The surface this binder covers is a mostly helical patch on the UvrD-like helicase ATP-binding domain of Bacillus subtilis ATP-dependent helicase/deoxyribonuclease subunit B, where leucines, methionines and aromatic rings lie among charged side chains. The structures and binding effects described here may be plausible, but all are computed rather than measured.

The target sequence: MGAEFLVGRSGSGKTKLIINSIQDELRRAPFGKPIIFLVPDQMTFLMEYELAKTPDMGGMIRAQVFSFSRLAWRVLQHTGGMSRPFLTSTGVQMLLRKLIEEHKQEFKVYQKASDKSGFTAQVERMLTEFKRYCLEPEDIRRMAESGTASEYRGERVLSEKLHDLSILYQQMEKSLADQYLHSEDYLTLLAEHIPLAEDIKGAHIYVDGFYQFTPQEFRVLEQLMVHAEHITFSLTADKPSYEREPHELELFRMTGKTYYRLHQKAKELNLDITYKEL

The starting 92-residue minibinder: MNERLRELLEQFERFAEEYNDEFLEELVRLLRRLLEDGDFTKEDFREIRRIIAEYMRENDPDFDLDELFFQLLAFMVKEFKDEGYDDFYFDF

The two are predicted to dock like this:
């Protein structure tokens, strides 16, 4: 199992190199191990078009272009993770309004504010962000409780607000776990189901077009590194550090942190690591 | 990360100008420094939490500002989880 780090500035030809590599592999072996090309959602049509320019390929059965959400749908359908319906944003807000009315007597500070128009939508946005970053209701509750430490006076109001928010988050998660999938849950489920996905095992994976990844996306990438035969990361950087975290004054610090974290994970997994700079 | 932090900073700048509040101004100065530096430390997180708590103790912010404070806290917790510091935000 191996990992390749393909590095270059924007416009250096990284994407074209990947497309040519996939096309060459398809020409040599039109049927073989799966090839997965993972790109941002807005790039999927362009990349499918560029791959389809390969002569004599017919359908691209072996090589498929995915975003994280498309990959989640593919894997979860095959492994049975799609047993519950989706909620739209409107559906989540209706659930939250119900939960607010059921629990507002438990609030310390937000009882009156919860009656104002716009409150439900604001809570929905906050809780969606929490889920996207893999924050649990327990994390919010712990933040509320840690504010009562003797070192920090004046924390009571913040703690009470966090307490009220934690109630809604906990109740929303319980309701969603019982009946519905929130759109952000798919990446968590994807990471959990990749070990069960027979068509990921032994696949060649190319990841291109990302500058950073959410925590849920990193969990997916970690599972892909464990189960794929080979994975190529194409990231924009000028001078990446593979041996240390980037210095605070370095240009492209965020992309460098991404390289460092992926590289450290590949080393922890004992992958055969290669590098290519453009 | 820099784009999200810049977005949050711009929103805090609007509130700081509107309310003319010393804690919001202090927060804005800290966030500007963090954006310029491109990184932040455990001490920066503790300082941000302190400033938010002091503002809330001295004032009764509307929920729009509360939402922004919570988004900043979540952003910072996410950044530390990404760096592998899962427990730090529970210690003061």
């Amino acid at each position: 199992m191996g990992a390749e780090f393909l590095v270059g500035r924007s416009g250096s030809g990284k994407t074209k190199l990947i497309i040519n590599s996939i096309q060459d592999e398809l020409r040599r072996a039109p049927f073989g191990k799966p090839i997965i090309f993972l790109v941002p959602d807005q790039m999927t049509f362009l990349m499918e078009y560029e791959l389809a320019k390969t002569p004599d390929m017919g359908g691209m059965i072996r090589a498929q272009v995915f975003s994280f959400s498309r990959l989640a749908w593919r894997v979860l359908q095959h492994t049975g993770g799609m047993s519950r319906p989706f909620l739209t944003s409107t559906g989540v807000q209706m659930l939250l309004r119900k939960l607010i009315e059921e629990h507002k007597q438990e609030f310390k500070v937000y009882q009156k504010a919860s009656d104002k128009s716009g409150f439900t939508a604001q809570v929905e946005r906050m809780l969606t962000e929490f889920k996207r970053y893999c924050l649990e209701p327990e994390d919010i509750r712990r933040m509320a409780e840690s504010g009562t430490a003797s070192e920090y006076r004046g924390e009571r109001v913040l703690s009470e607000k966090l307490h009220d928010l934690s109630i809604l988050y906990q109740q929303m998660e319980k309701s969603l776990a019982d009946q519905y999938l929130h759109s952000e849950d798919y990446l968590t489920l994807l990471a959990e189901h990749i070990p069960l996905a027979e068509d990921i095992k032994g696949a060649h994976i190319y990841v291109d077009g990302f500058y950073q990844f959410t925590p849920q996306e990193f969990r997916v990438l970690e599972q892909l590194m464990v189960h794929a035969e080979h994975i190529t990361f194409s990231l924009t950087a000028d001078k990446p550090s593979y041996e240390r975290e980037p210095h605070e004054l370095e240009l492209f610090r965020m992309t460098g942190k991404t390289y460092y974290r992926l590289h450290q994970k590949a080393k922890e997994l004992n992958l055969d690591i290669t590098y290519k700079e453009l | 990360m820099n784009e999200r932090l810049r977005e949050l900073l711009e929103q805090f700048e609007r509130f700081a100008e509107e309310y003319n509040d010393e804690f919001l101004e202090e927060l804005v100065r800290l966030l500007r420094r963090l954006l310029e530096d491109g990184d932040f430390t455990k001490e920066d997180f503790r300082e941000i939490r302190r400033i938010i708590a002091e503002y809330m103790r001295e004032n009764d912010p509307d929920f729009d500002l509360d939402e922004l404070f919570f988004q900043l806290l979540a952003f910072m917790v996410k950044e530390f989880k990404d760096e592998g510091y899962d427990d730090f935000y529970f210690d003061f």

Residues numbered above 100 belong to the target, and the rest to the binder. At the outset, the binder's third helix lies along G154 to K161, while its fourth crosses M126, F130 and L135. Each design is built on the best so far, called the baseline, and compared with it.

Predicted binding after F70L/F90K/F92Y is reduced. In helix 4, L70 keeps the old ring's contacts with M126, L162 and L165 but loses K161. In the tail loop, K90 gives up D139 and R142, while position 92 remains marginal. Either loss could matter, and the baseline stays.

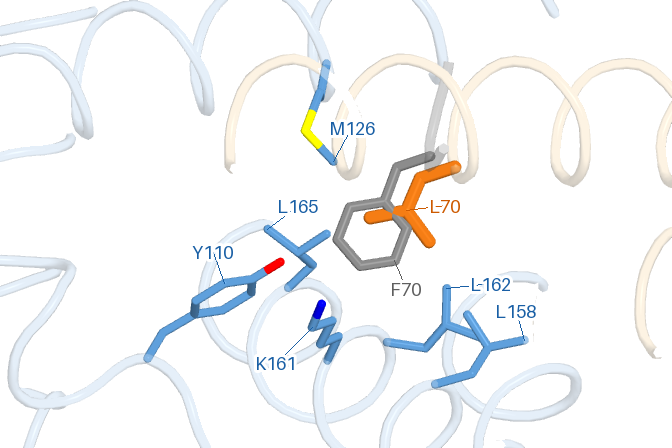
F70L, with the old side chain gray, the new one orange, and target residues including M126, K161 and L165 blue. Each close-up shows one of several predicted models, with close polar atoms joined by dashes; the text follows the consensus of the predictions, so the two can differ.

Introducing R57E/F63R is expected to raise binding. E57 in helix 3 rests against G154, as the arginine did. Loop residue 63 abandons a broad contact with Y110, F119, Q122, V123 and M126, while F70 gains F130 and V77 gains M143. Helix 4 may be seating better in exchange. Both edits are kept.

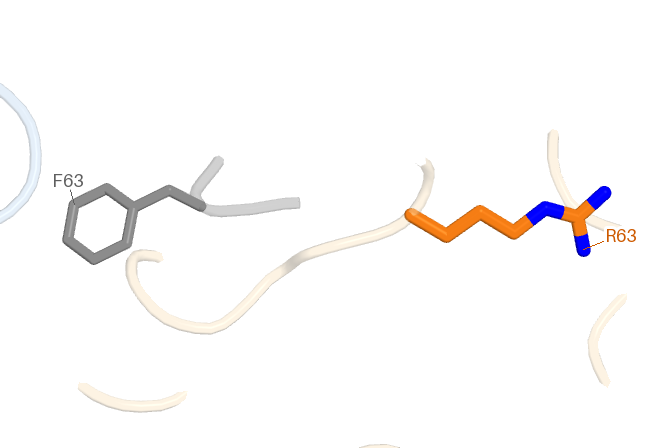
F63R, with the old binder laid onto the new pose and no target residue close enough to draw.

Here is the prediction for E3L/A74M: binding is sharply down. Previously, E3 in helix 1 touched Y211 and A74 in helix 4 sat against F130; now the binder cannot be placed reliably. Methionine may overfill the alanine's space, though E3L could contribute. Neither is kept.

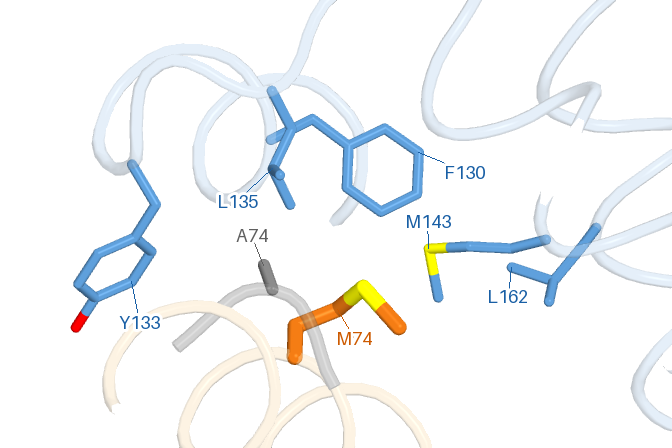
A74M among target F130, Y133, L135 and M143.

The F70Y/F75L variant's modelled affinity decreases. Y70 hydrogen-bonds to Y110 but leaves F130 and L158, L75 reaches Y133, and the binder shifts. A hydroxyl at 70 may fit awkwardly in such oily surroundings. The baseline stands.

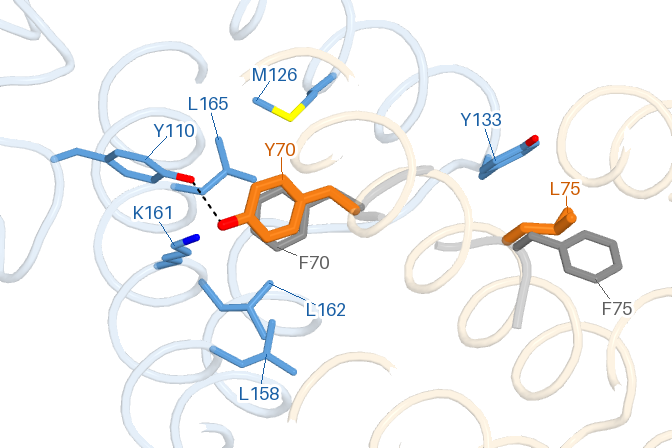
F70Y/F75L with target Y110, M126, Y133 and L162.

Were the binder to take on R49N/M56V/E67D, the predicted result would be a large loss of binding. The original residues form salt bridges from R49 to E155 and E67 to R125, while M56 covers L158 and K161. The shorter replacements may fail to reach, but no dependable pose emerges to show it. All are dropped.

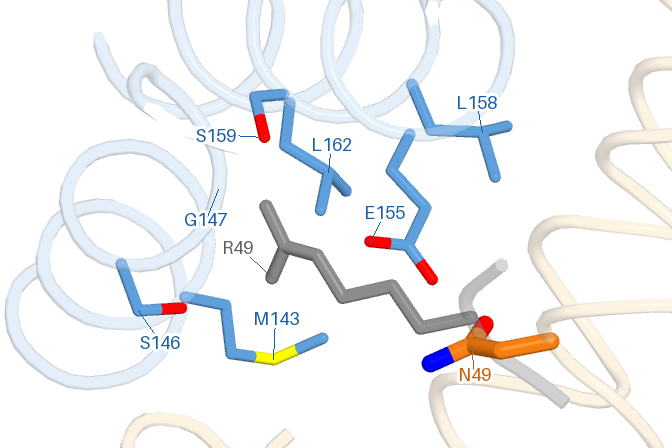
R49N near target M143, E155, L158 and S159.

Computed binding after F70V/D91I/F92N is improved. V70 retains M126, F130 and L165 while releasing L158 and L162, so a ring seems unnecessary here. I91 only grazes S146 and E155, and N92 has no lasting partner. Meanwhile, E57 gains hydrogen bonds to the backbone of R153 and G154, perhaps because helix 3 can settle closer. This becomes the baseline.

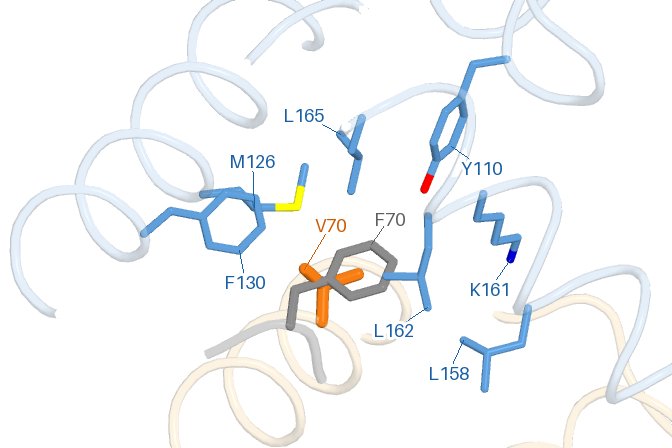
F70V surrounded by target M126, F130, L158, L162 and L165.

Introducing Q71S/F75I is predicted to raise binding. In helix 4, Q71 merely brushed E129, whereas S71 hydrogen-bonds to it, and I75 preserves the ring's contact with Y133. A short hydroxyl donor suits a nearby carboxylate, although the two edits' effects cannot be separated. Both carry forward.

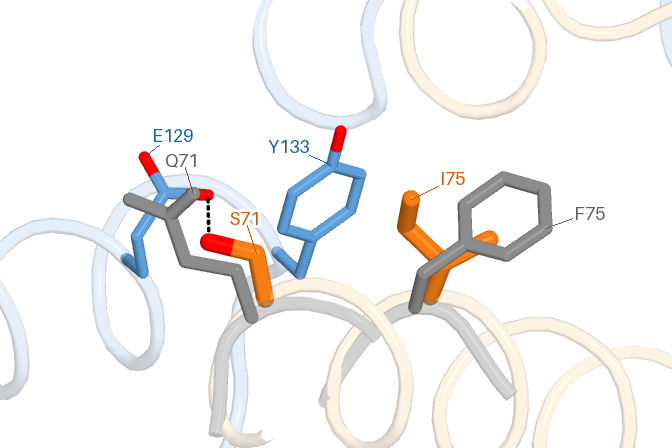
Q71S/F75I beside target E129 and Y133, with the old binder laid onto the new pose.

For E67Q/S71R/D82E, the call is that predicted binding is far down. Neutral Q67 trades the R125 salt bridge for a hydrogen bond, R71 touches E129 without the serine's hydrogen bond, and E82 loses the aspartate's bridge to R261. Helix 4 probably suffers from these polar losses together, and the edits are discarded.

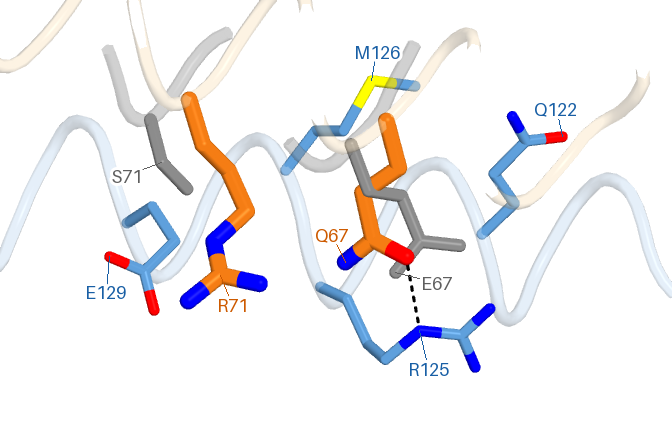
E67Q/S71R with target Q122, R125, M126 and E129.

The Q11E/V77I variant's computed affinity falls. Position 11 in helix 1 has no stable contact either way, and I77 meets L135 and M143 just as valine did. Yet the binder shifts and loses the hydrogen bond from S71 to E129, possibly because the extra carbon nudges helix 4. The baseline is unchanged.

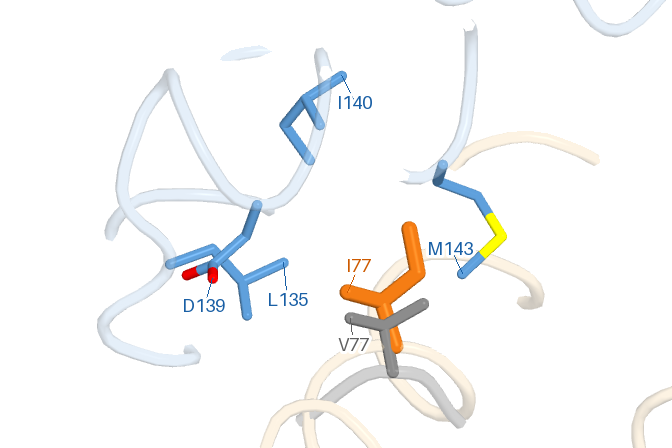
V77I near target L135, D139 and M143, with the old binder laid onto the new pose.

With N2G/F23Y/E54K, the expected result would be a loss of binding. These positions, in helices 1, 2 and 3, make no persistent target contact before or after, so their own contacts offer no explanation. Elsewhere, D64 loses its hydrogen bond to Q122. None is kept.

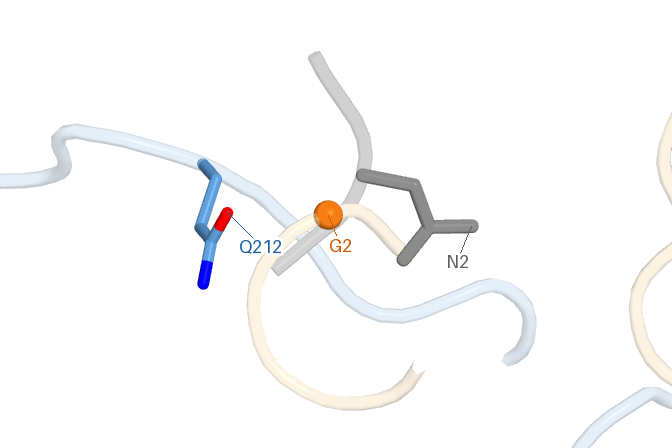
N2G with target Q212.

Modelled binding after A53G/L73T is reduced. Without its methyl group, position 53 in helix 3 only skims G154 and E155, and T73 in helix 4 lets go of M143. Thinner nonpolar packing is a plausible cause, and the baseline holds.

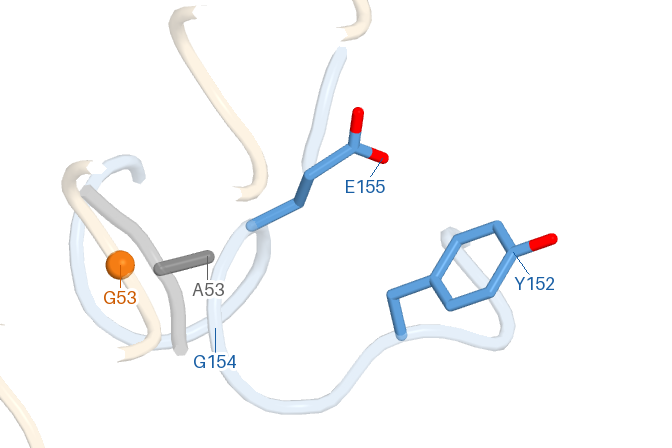
A53G beside target Y152, G154 and E155.

Introducing N2G/E54K/L73T is predicted to lower binding greatly. G2 stays unengaged, K54 grazes Y152, and T73 this time touches M143 and L162. However, R49 loses its hydrogen bonds to S159 and the M143 backbone. Both designs containing T73 fare worse, hinting that this oily spot prefers leucine, though neither isolates it. These edits are dropped.

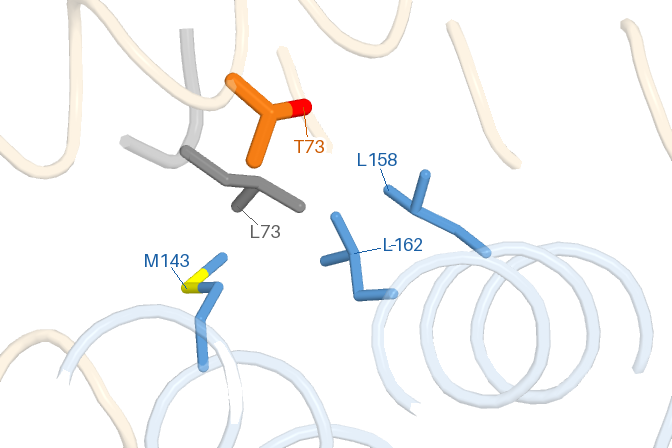
L73T among target M143, L158 and L162.

The prediction for A53G/F88W/F90K is that binding is up. Where F88 had no regular partner, the larger W88 reaches from the tail to D139 and M143. G53 makes only glancing contact and K90 nothing lasting, while E57 gains a salt bridge to R153. Since A53G and F90K each appeared in a weaker design, tryptophan is a likely but unproven contributor. All three join the baseline.

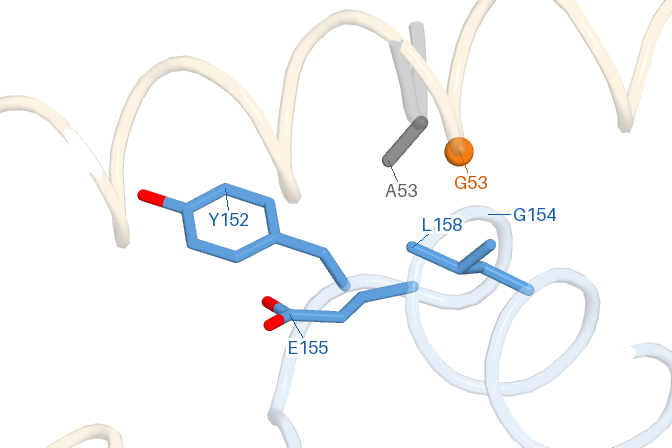
A53G with target Y152, G154, E155 and L158.

The R49V/M56I variant's predicted affinity increases. V49 stays against E155 but surrenders the arginine's salt bridge and its hydrogen bond to S146. I56 adds V157 to the methionine's L158 and K161, and bridges form from D60 to K161 and R4 to E129. Compact branched side chains may let helix 3 fit more snugly. Both edits are adopted.

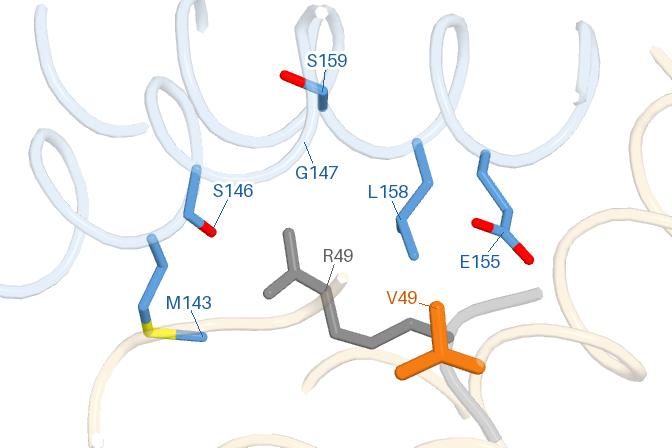
R49V near target M143, S146, E155 and L158.

Were the binder to adopt V49I/E67R, the computed result would be a steep loss of binding. I49 still touches E155, but R67, despite hydrogen-bonding to Q122, puts a positive charge beside R125 where a salt bridge used to be. Repulsion is the likeliest explanation, and the D60 bridge and S71 hydrogen bond also disappear. The baseline remains.

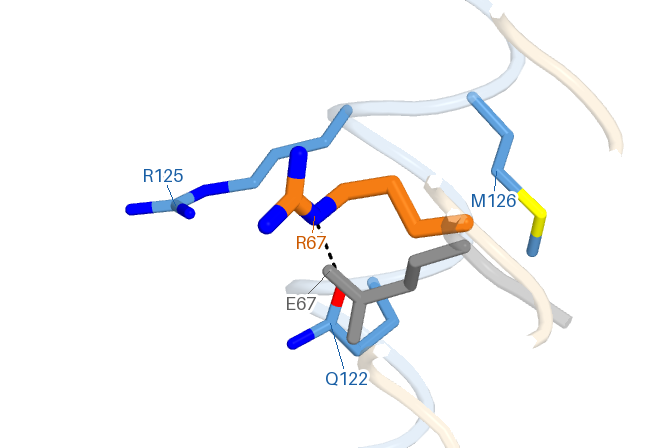
E67R beside target Q122, R125 and M126.

Expected binding after R4H/I56D is reduced. In helix 1, H4 exchanges the E129 salt bridge for contacts with R132 and Y133. D56 pairs with R153 but leaves V157, L158 and K161, and the new charge pair may not repay that lost packing. Neither edit is kept.

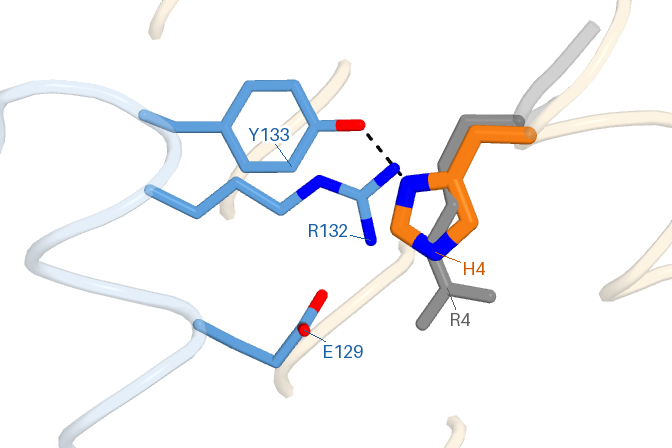
R4H with target E129, R132 and Y133.

The best design overall combines R49V/A53G/M56I/R57E/F63R/F70V/Q71S/F75I/F88W/F90K/D91I/F92N. It is predicted to bind far better than the start, with a confidently modelled interface.

Its sequence: MNERLRELLEQFERFAEEYNDEFLEELVRLLRRLLEDGDFTKEDFREIVRIIGEYIEENDPDRDLDELFVSLLAIMVKEFKDEGYDDWYKIN

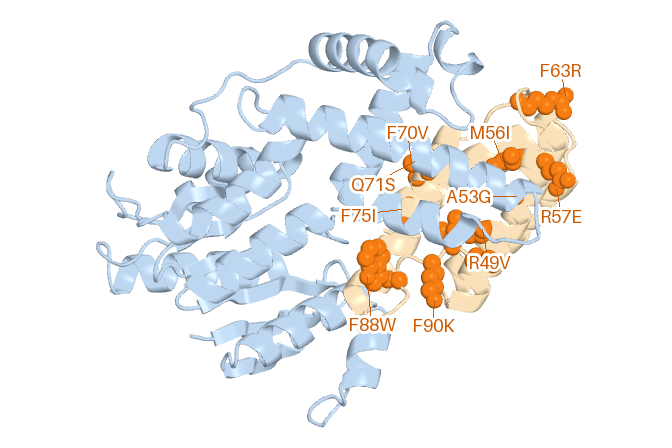
The final complex, with the target pale blue, the binder pale orange, and side chains that differ from the start as orange spheres.

Against this target, the predictions favor a core of compact nonpolar side chains: I56 against V157 and L158, V70 against M126 and F130, L73 against L158, A74 and I75 against Y133, and V77 against L135 and M143. Around that core, they favor glutamate at 67 facing R125, a small hydrogen-bond donor at 71 for E129, acids at 60 and 66 for K161, and bases at 4 and 81 for E129 and D139. In the tail, W88 and I91 extend the interface over D139 and M143.

Because the edits come in groups, the cautions are inferences. The strongest is to leave E67 alone, since every design replacing it fares far worse, even with aspartate. The predictions also discourage extra bulk at 74 or 77, a charge at 56, and hydroxyl-bearing side chains at 70 or 73.